The target was the DNA-binding protein H-NS from Burkholderiaceae, possibly just one domain of it. Its site was a largely helical surface, with arginines at one end and a hydrophobic strip running into a loop at the other.

Target: MVSYQELLRQRLQLEADIAAARAAERRAVIAQIRRLMCEYRLTTRDVLPARASRRARPQQGPELYQDPVSGALWSGRGRPPRWLQGKERDLYRVSGGSGETVSE

Starting binder: SEEAEAAADLNLDVSNMSEDEAKQPLGESLQFVLDFSKKNGDAPVSEKDNARFMRKAAVVIKALKRYGDLRRKRLANQ

Modelled complex:
């Protein structure tokens, strides 16, 4: 009834089905993780390890200045923009203190 | 120096201690899960490697749910 060639075909098909099922489970788990992070408003940057790379990636620590009127941003590097020239930089500092969000 | 321990290693914000603790196991396991998915995609992997991935993912999901619970308690106390 069942030939050797048919058994071989069935084995190969079952192996493919198992691999597909495993991949589907991985995709489902990733989707659940993304959904939970979105629900709690977490980003990968919020939760990934910030070990010794804190200084190498100063996204939170760079001197960042913002004009509260226009919303213009300046990285603190190079020539200051017009809205900051002749003014006290500390008054416009945003990320120097880790960006205490003041959205009320 | 301003108490050089003010570095990121001292994430001991008083009002947020439980949330910071909930994030710790999340970071390492999440990195593994994301790297594994990016590396392998839908490709066949061994049963052992797949089991390892699923264990790490379960840790991430548990930590996310715990973080969500702590966050809800913090907001309820405000």

All structures and binding effects here were computed, and none was measured in a laboratory. Initially, binder helix 2 lay against target V47 and L48, the following loop met target R26 and R27, and helix 3 ran from target R22 to L42. Each design made substitutions in the incumbent, the best binder so far.

## Design 1: D49A+L64I+K65Y

Binder L64 packed on target I33, L36 and M37, K65 only grazed the site, and D49 had no steady contact. Predicted affinity rose sharply, making this the incumbent. I64 packed on target L36, M37 and Y40, Y65 on L36 and Y40, and A49 stayed free. Better coverage of this hydrophobic patch probably helped, though no substitution was isolated.

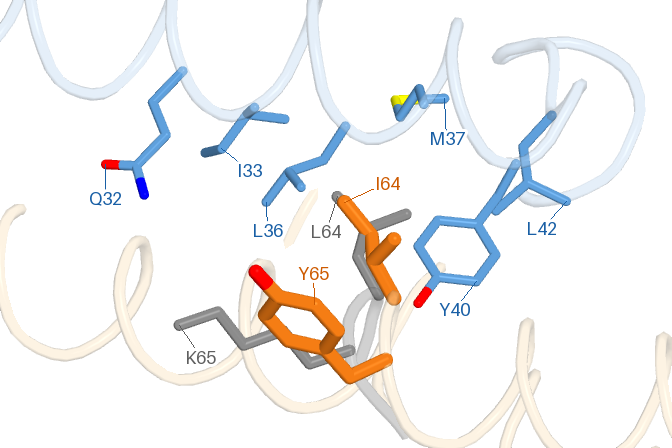
L64I and K65Y near target L36, M37 and Y40, with old side chains gray, new ones orange and target residues blue. Each close-up shows one of several predicted models, with close polar atoms joined by dashes; the discussion ignores those that don't recur across predictions.

## Design 2: K23L+D69S

Binder K23 hydrogen-bonded to the target's D46 backbone, while D69 brushed Y40. Computed binding went down. L23 packed on target L42, and S69 had no steady partner. Leucine's side chain cannot donate a hydrogen bond, which may explain the loss.

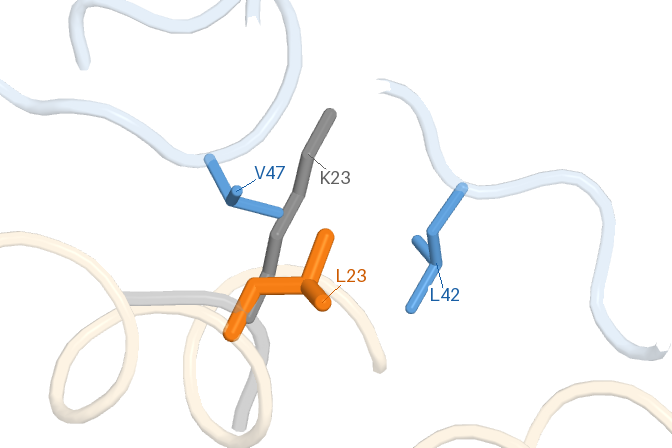
K23L near target L42 and V47, with the old binder laid onto the new pose.

## Design 3: K48R+N50Q

Binder N50 packed on target R22 and hydrogen-bonded to R26; K48 made no lasting contact. This design was superior by the score and became the incumbent. Q50 hydrogen-bonded to target E25, R26 and the R22 backbone, and binder V45 gained a backbone hydrogen bond to R22. With R48 also unengaged, glutamine's longer reach was the likelier cause.

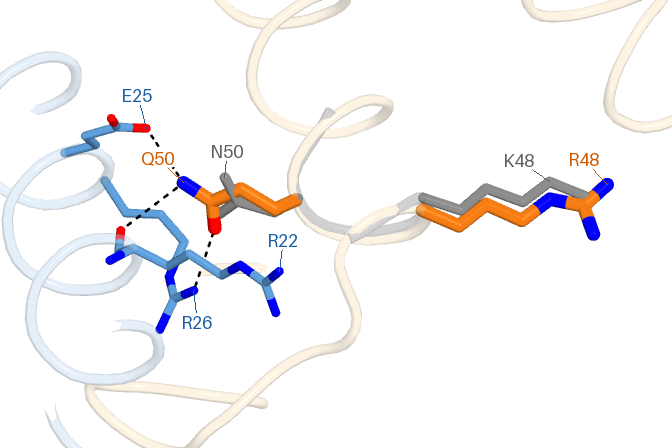
N50Q and K48R, with target R22, E25 and R26.

## Design 4: R48S+F53M

Binder F53 rested on target R26, V29 and I30, whereas R48 had no steady partner. Predicted affinity fell steeply. M53 kept the same neighbors and S48 gained none, so contacts explained little. A flexible methionine may have filled the space less well than a rigid ring.

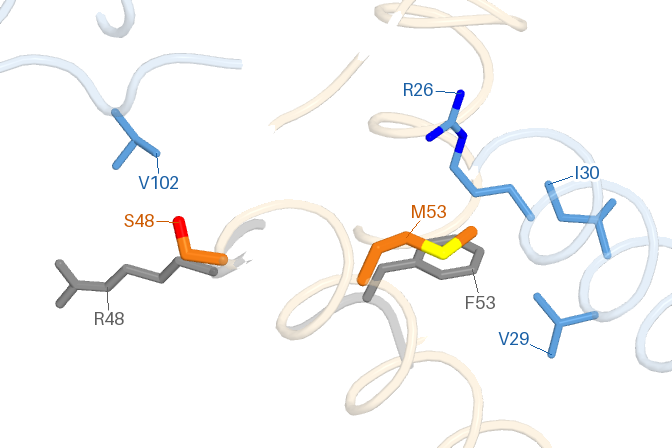
F53M and R48S, with target R26, V29 and I30 and the old binder laid onto the new pose.

## Design 5: G27Y+Q31L+Q50Y

Binder G27 skimmed target V47, L48 and P49, Q31 packed on L48, and Q50 bonded to R22, E25 and R26. The combination was predicted to be tolerated, without displacing the incumbent. Y27 packed on target V47 and L48, L31 lost contact, and Y50 replaced hydrogen bonds with packing. Gains and losses may have canceled.

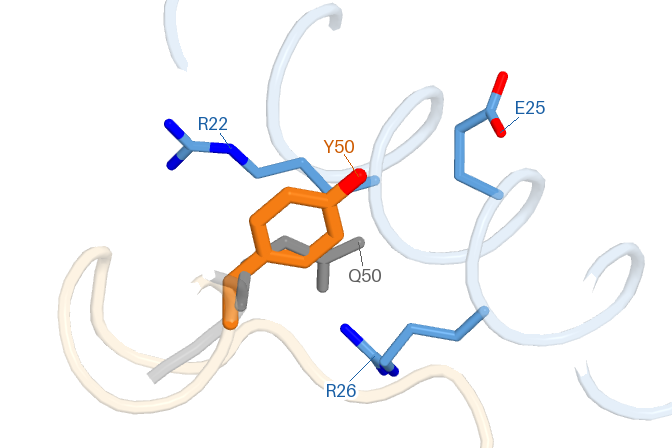
Q50Y beside target R22, E25 and R26, with the old binder laid onto the new pose.

## Design 6: K23N+I61L

Binder K23 bonded to the target's D46 backbone, and I61 lay on Q32, I33 and L36. Computed binding dropped a long way. N23 made no steady contact, and L61 no longer reached target L36. A shorter donor and a differently branched side chain could each have contributed.

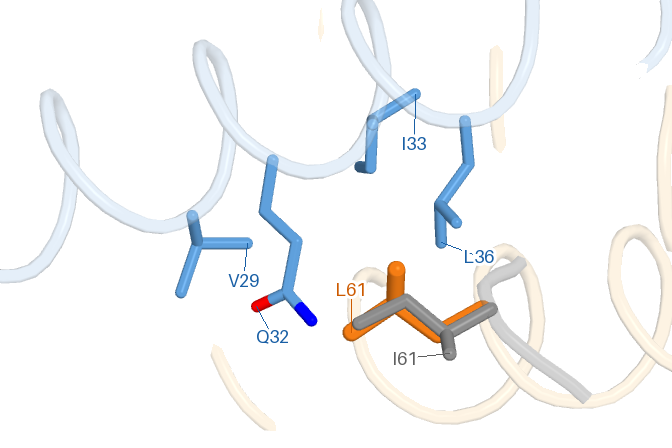
I61L among target V29, Q32, I33 and L36.

## Design 7: L30Y+I64W

Binder L30 packed on target M37 and L48, and I64 on L36, M37, Y40 and L42. The pair was predicted to be severely damaging. No reliable pose emerged, leaving the new contacts unknown. Large rings may have overfilled the space around target M37.

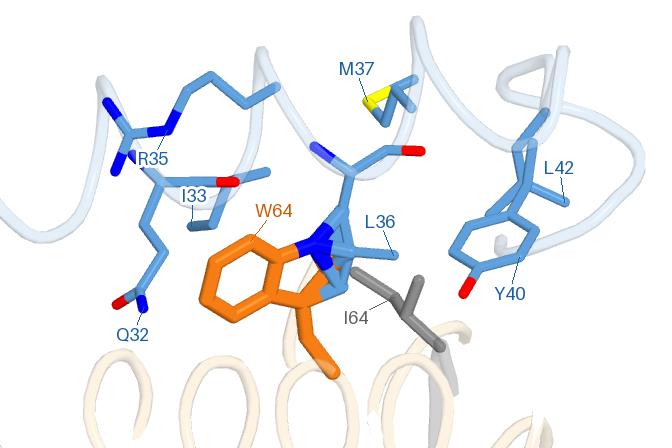
I64W with target L36, M37, Y40 and L42.

## Design 8: E28F+F53L

Binder E28 lightly met target P49, while F53 covered R26, V29 and I30. Predicted affinity was much lower. The complex could not be modelled confidently. Losing the ring at 53 again was a plausible cause, though F28 could not be excluded.

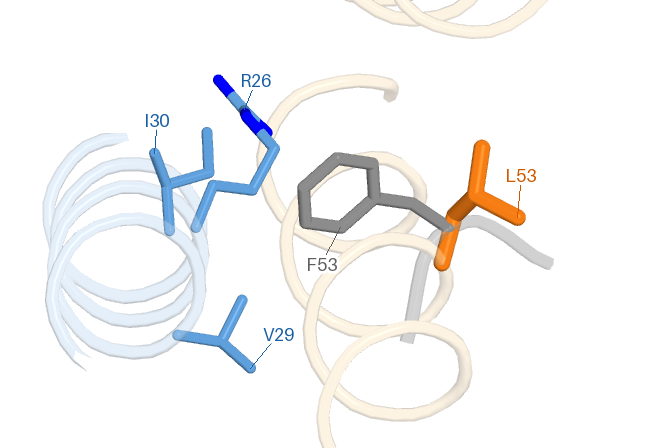
F53L near target R26, V29 and I30, with the variant laid onto the earlier design's pose.

## Design 9: K23E+Y65Q

Binder K23 supplied the bond to target D46, and Y65 lay against L36 and Y40. By the score, this design was far inferior. E23 had no steady partner, and Q65 kept only target L36. Glutamate cannot replace lysine as a donor, and glutamine offers less packing surface than tyrosine; both may have mattered.

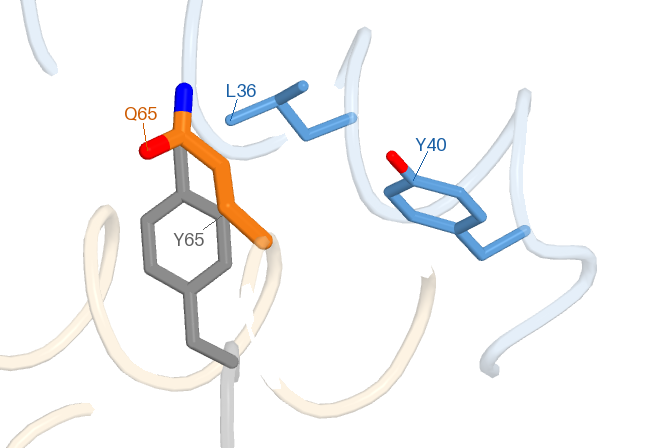
Y65Q beside target L36 and Y40.

## Design 10: E28R+R71Q

Binder E28 grazed target P49; R71 packed on L42 and hydrogen-bonded to the R41 backbone. Predicted affinity fell. R28 made no steady contact, and Q71 merely brushed target Y40. Binder K23 and R72 also lost their contacts with D46 and Y40, respectively. Glutamine was perhaps too short to stand in for arginine.

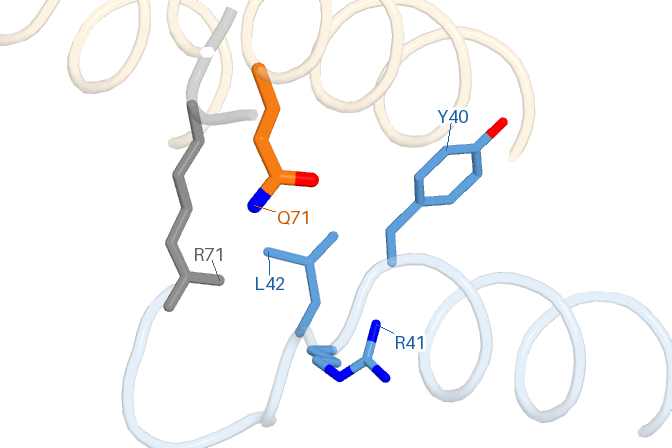
R71Q near target Y40, R41 and L42.

## Design 11: E3A+N40H

Neither binder E3, in helix 1, nor N40, in helix 2, touched the target steadily. The pair was predicted to be advantageous and became the incumbent. A3 and H40 made no steady contacts either, so the interface did not explain the gain.

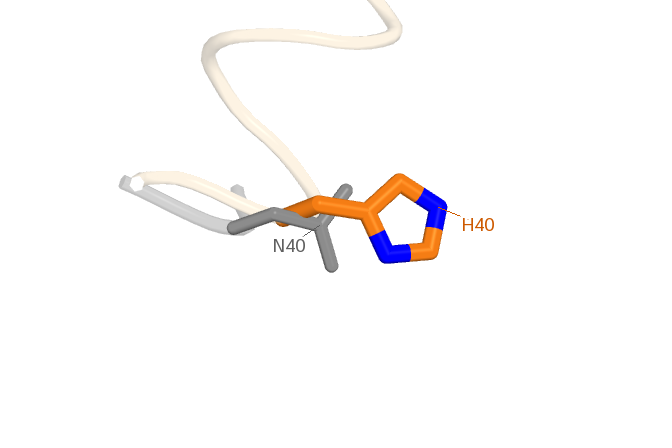
N40H, with no target residue close enough to be drawn.

## Design 12: L26M+L34Y

Binder L26 sat on target V47, and L34 on L48. Computed binding went down markedly. M26 retained target V47, but Y34 lost L48, and binder Y65, R71 and R72 lost packing around Y40 and L42. Tyrosine may have fitted poorly where leucine had sat.

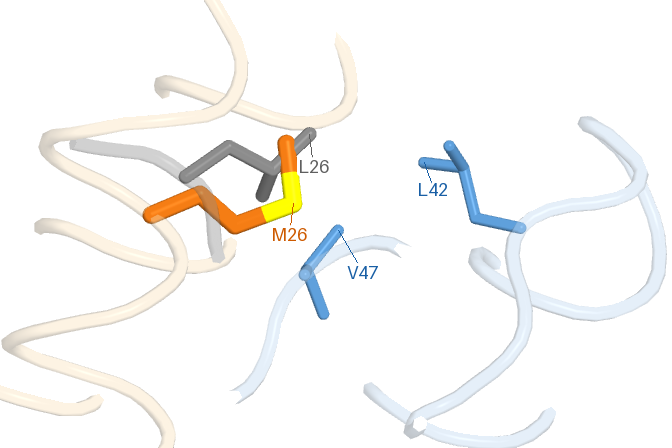
L26M near target L42 and V47, with the old binder laid onto the new pose.

## Design 13: G27A+F36M+Y67F

Binder G27 lay lightly against target V47 to P49, F36 packed on R26, and Y67 on L42. A large fall in predicted affinity followed. The pose shifted: A27 packed on target V47 and L48, F67 kept L42, and M36 lost R26. Since even tyrosine had been tolerated at 27, the lost ring at 36 or hydroxyl at 67 seemed likelier causes.

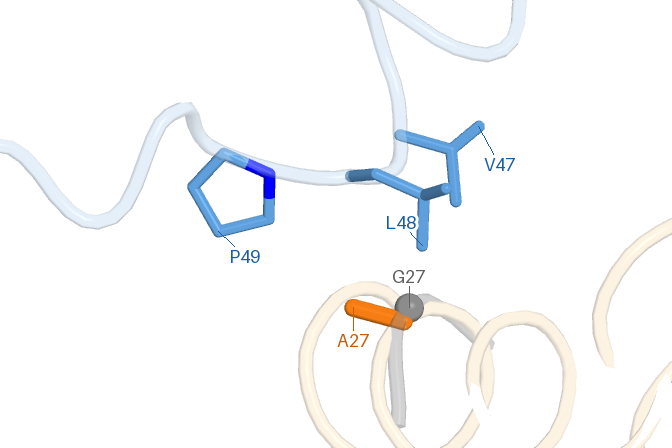
G27A beside target V47, L48 and P49.

## Design 14: L30S+E47Q

Binder L30 contacted target M37 and L48, while E47 scarcely reached R22. Predicted affinity was far lower. In a shifted pose, S30 hydrogen-bonded to the target's V47 backbone and packed on V47 and L48, but left M37. Q47 remained marginal. The new bond apparently could not repay the lost hydrophobic bulk.

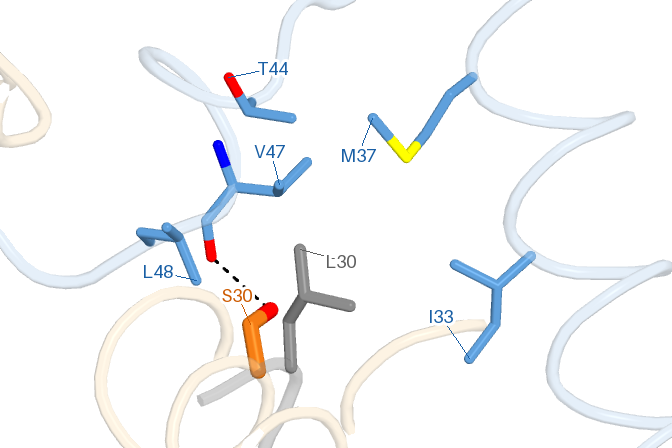
L30S with target M37, V47 and L48.

## Design 15: Q50R+R71Y+R72N

Binder Q50 bonded to target R22, E25 and R26, R71 packed on L42, and R72 met Y40 and the E39 backbone. The set was predicted to be highly damaging. R50 formed a salt bridge with target E25 but approached positively charged R22, and binder P44 and V45 lost their contacts. Y71 kept only glancing contacts and N72 no steady ones. Repulsion and lost packing probably combined.

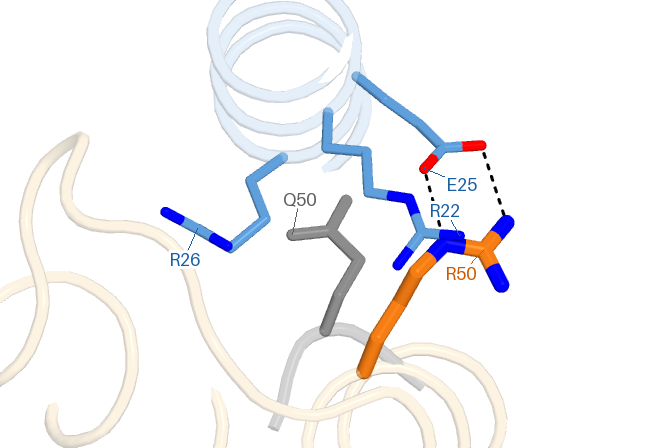
Q50R among target R22, E25 and R26.

## Design 16: Q31M+Y65S

Binder Q31 packed on target L48, and Y65 on L36 and Y40. This design was inferior by the score. M31 packed on target P49 instead, and S65 kept only Y40. As in design 9, the loss suggested that a ring spanning both L36 and Y40 was useful.

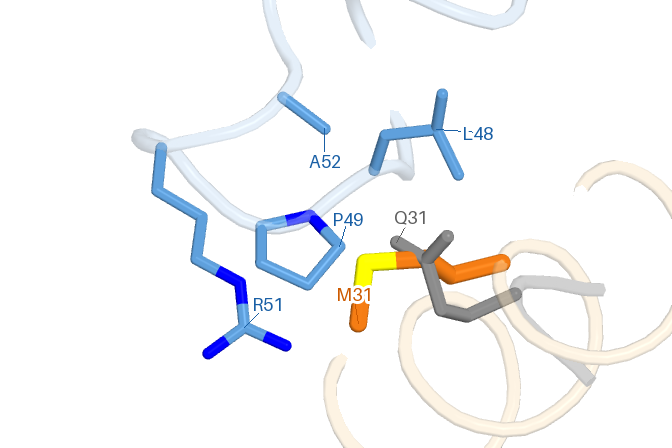
Q31M near target L48 and P49.

## Design 17: L26M+L30S+V45A

Binder L26 touched target V47, L30 touched M37 and L48, and V45 packed on R26 while its backbone bonded to R22. Computed binding fell heavily, and no dependable pose was found. L26M and L30S had each appeared in an earlier large loss, so blame could not be assigned.

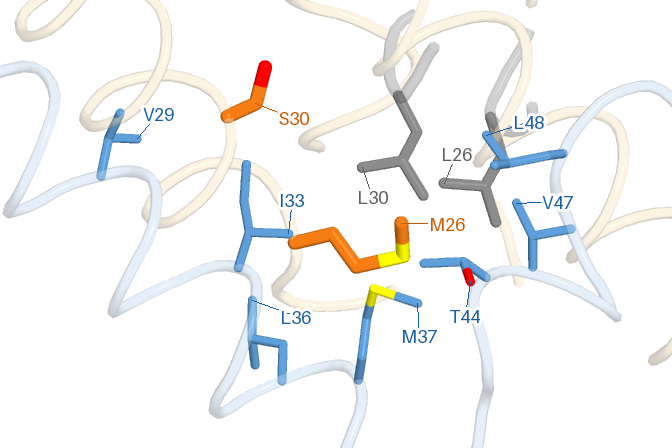
L30S and L26M near target M37, V47 and L48, with the variant laid onto the earlier design's pose.

## Design 18: F36Y+A43Q+I64F

Binder F36 packed on target R26, the A43 backbone bonded to that arginine, and I64 lay on L36, M37, Y40 and L42. Predicted affinity dropped greatly. Q43 and F64 kept those partners, but Y36 barely reached R26. The pose shifted, and binder helix 2 lost contacts with target D46 and L48. Extra bulk at 36 or 64 may have displaced it.

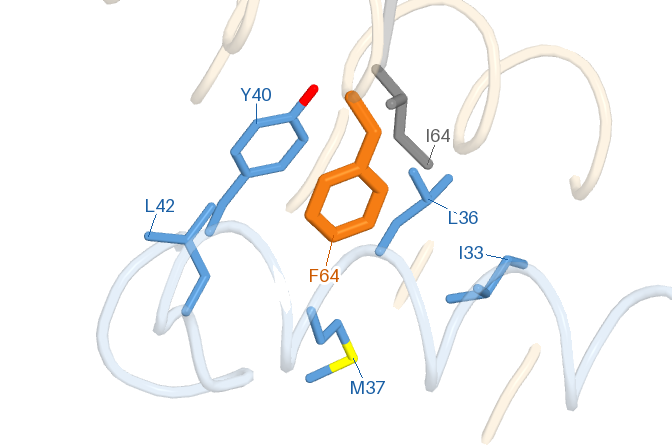
I64F among target L36, M37, Y40 and L42, with the old binder laid onto the new pose.

## What the predictions favor

Design 11 was the best overall, carrying E3A+N40H+K48R+D49A+N50Q+L64I+K65Y. Its interface was confidently modelled, and it was far superior to the start by the score.

Final binder: SEAAEAAADLNLDVSNMSEDEAKQPLGESLQFVLDFSKKHGDAPVSERAQARFMRKAAVVIKAIYRYGDLRRKRLANQ

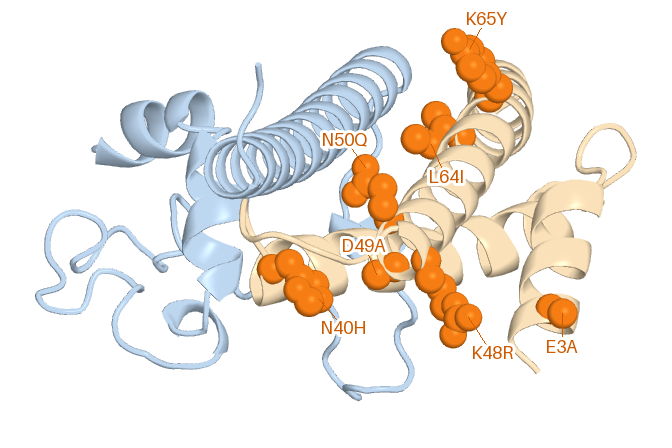
The final complex, with the target pale blue, the binder pale orange and side chains differing from the start as orange spheres.

Because substitutions always came in groups, single-position preferences remained inferences. Along the target's hydrophobic strip, the predictions favored aliphatic binder residues: I61 and I64 around target L36, and L26, L30 and L34 against M37, V47 and L48. Rings suited binder F36 and F53 at target R26, and Y65 across L36 and Y40.

At the target's charged end, they favored neutral, hydrogen-bonding Q50, beside a binder loop whose backbone bonded to R22 and R26 and whose D42 paired with R27. At the other end they favored long, basic binder residues: K23 reaching the target's D46 backbone, and R71 and R72 lying on L42 and Y40.

The changes to avoid, by these predictions, were rings at binder 30, 34 or 64, serine at 30, positive charge at 50, and replacement of K23 or of the rings at 36, 53 and 65.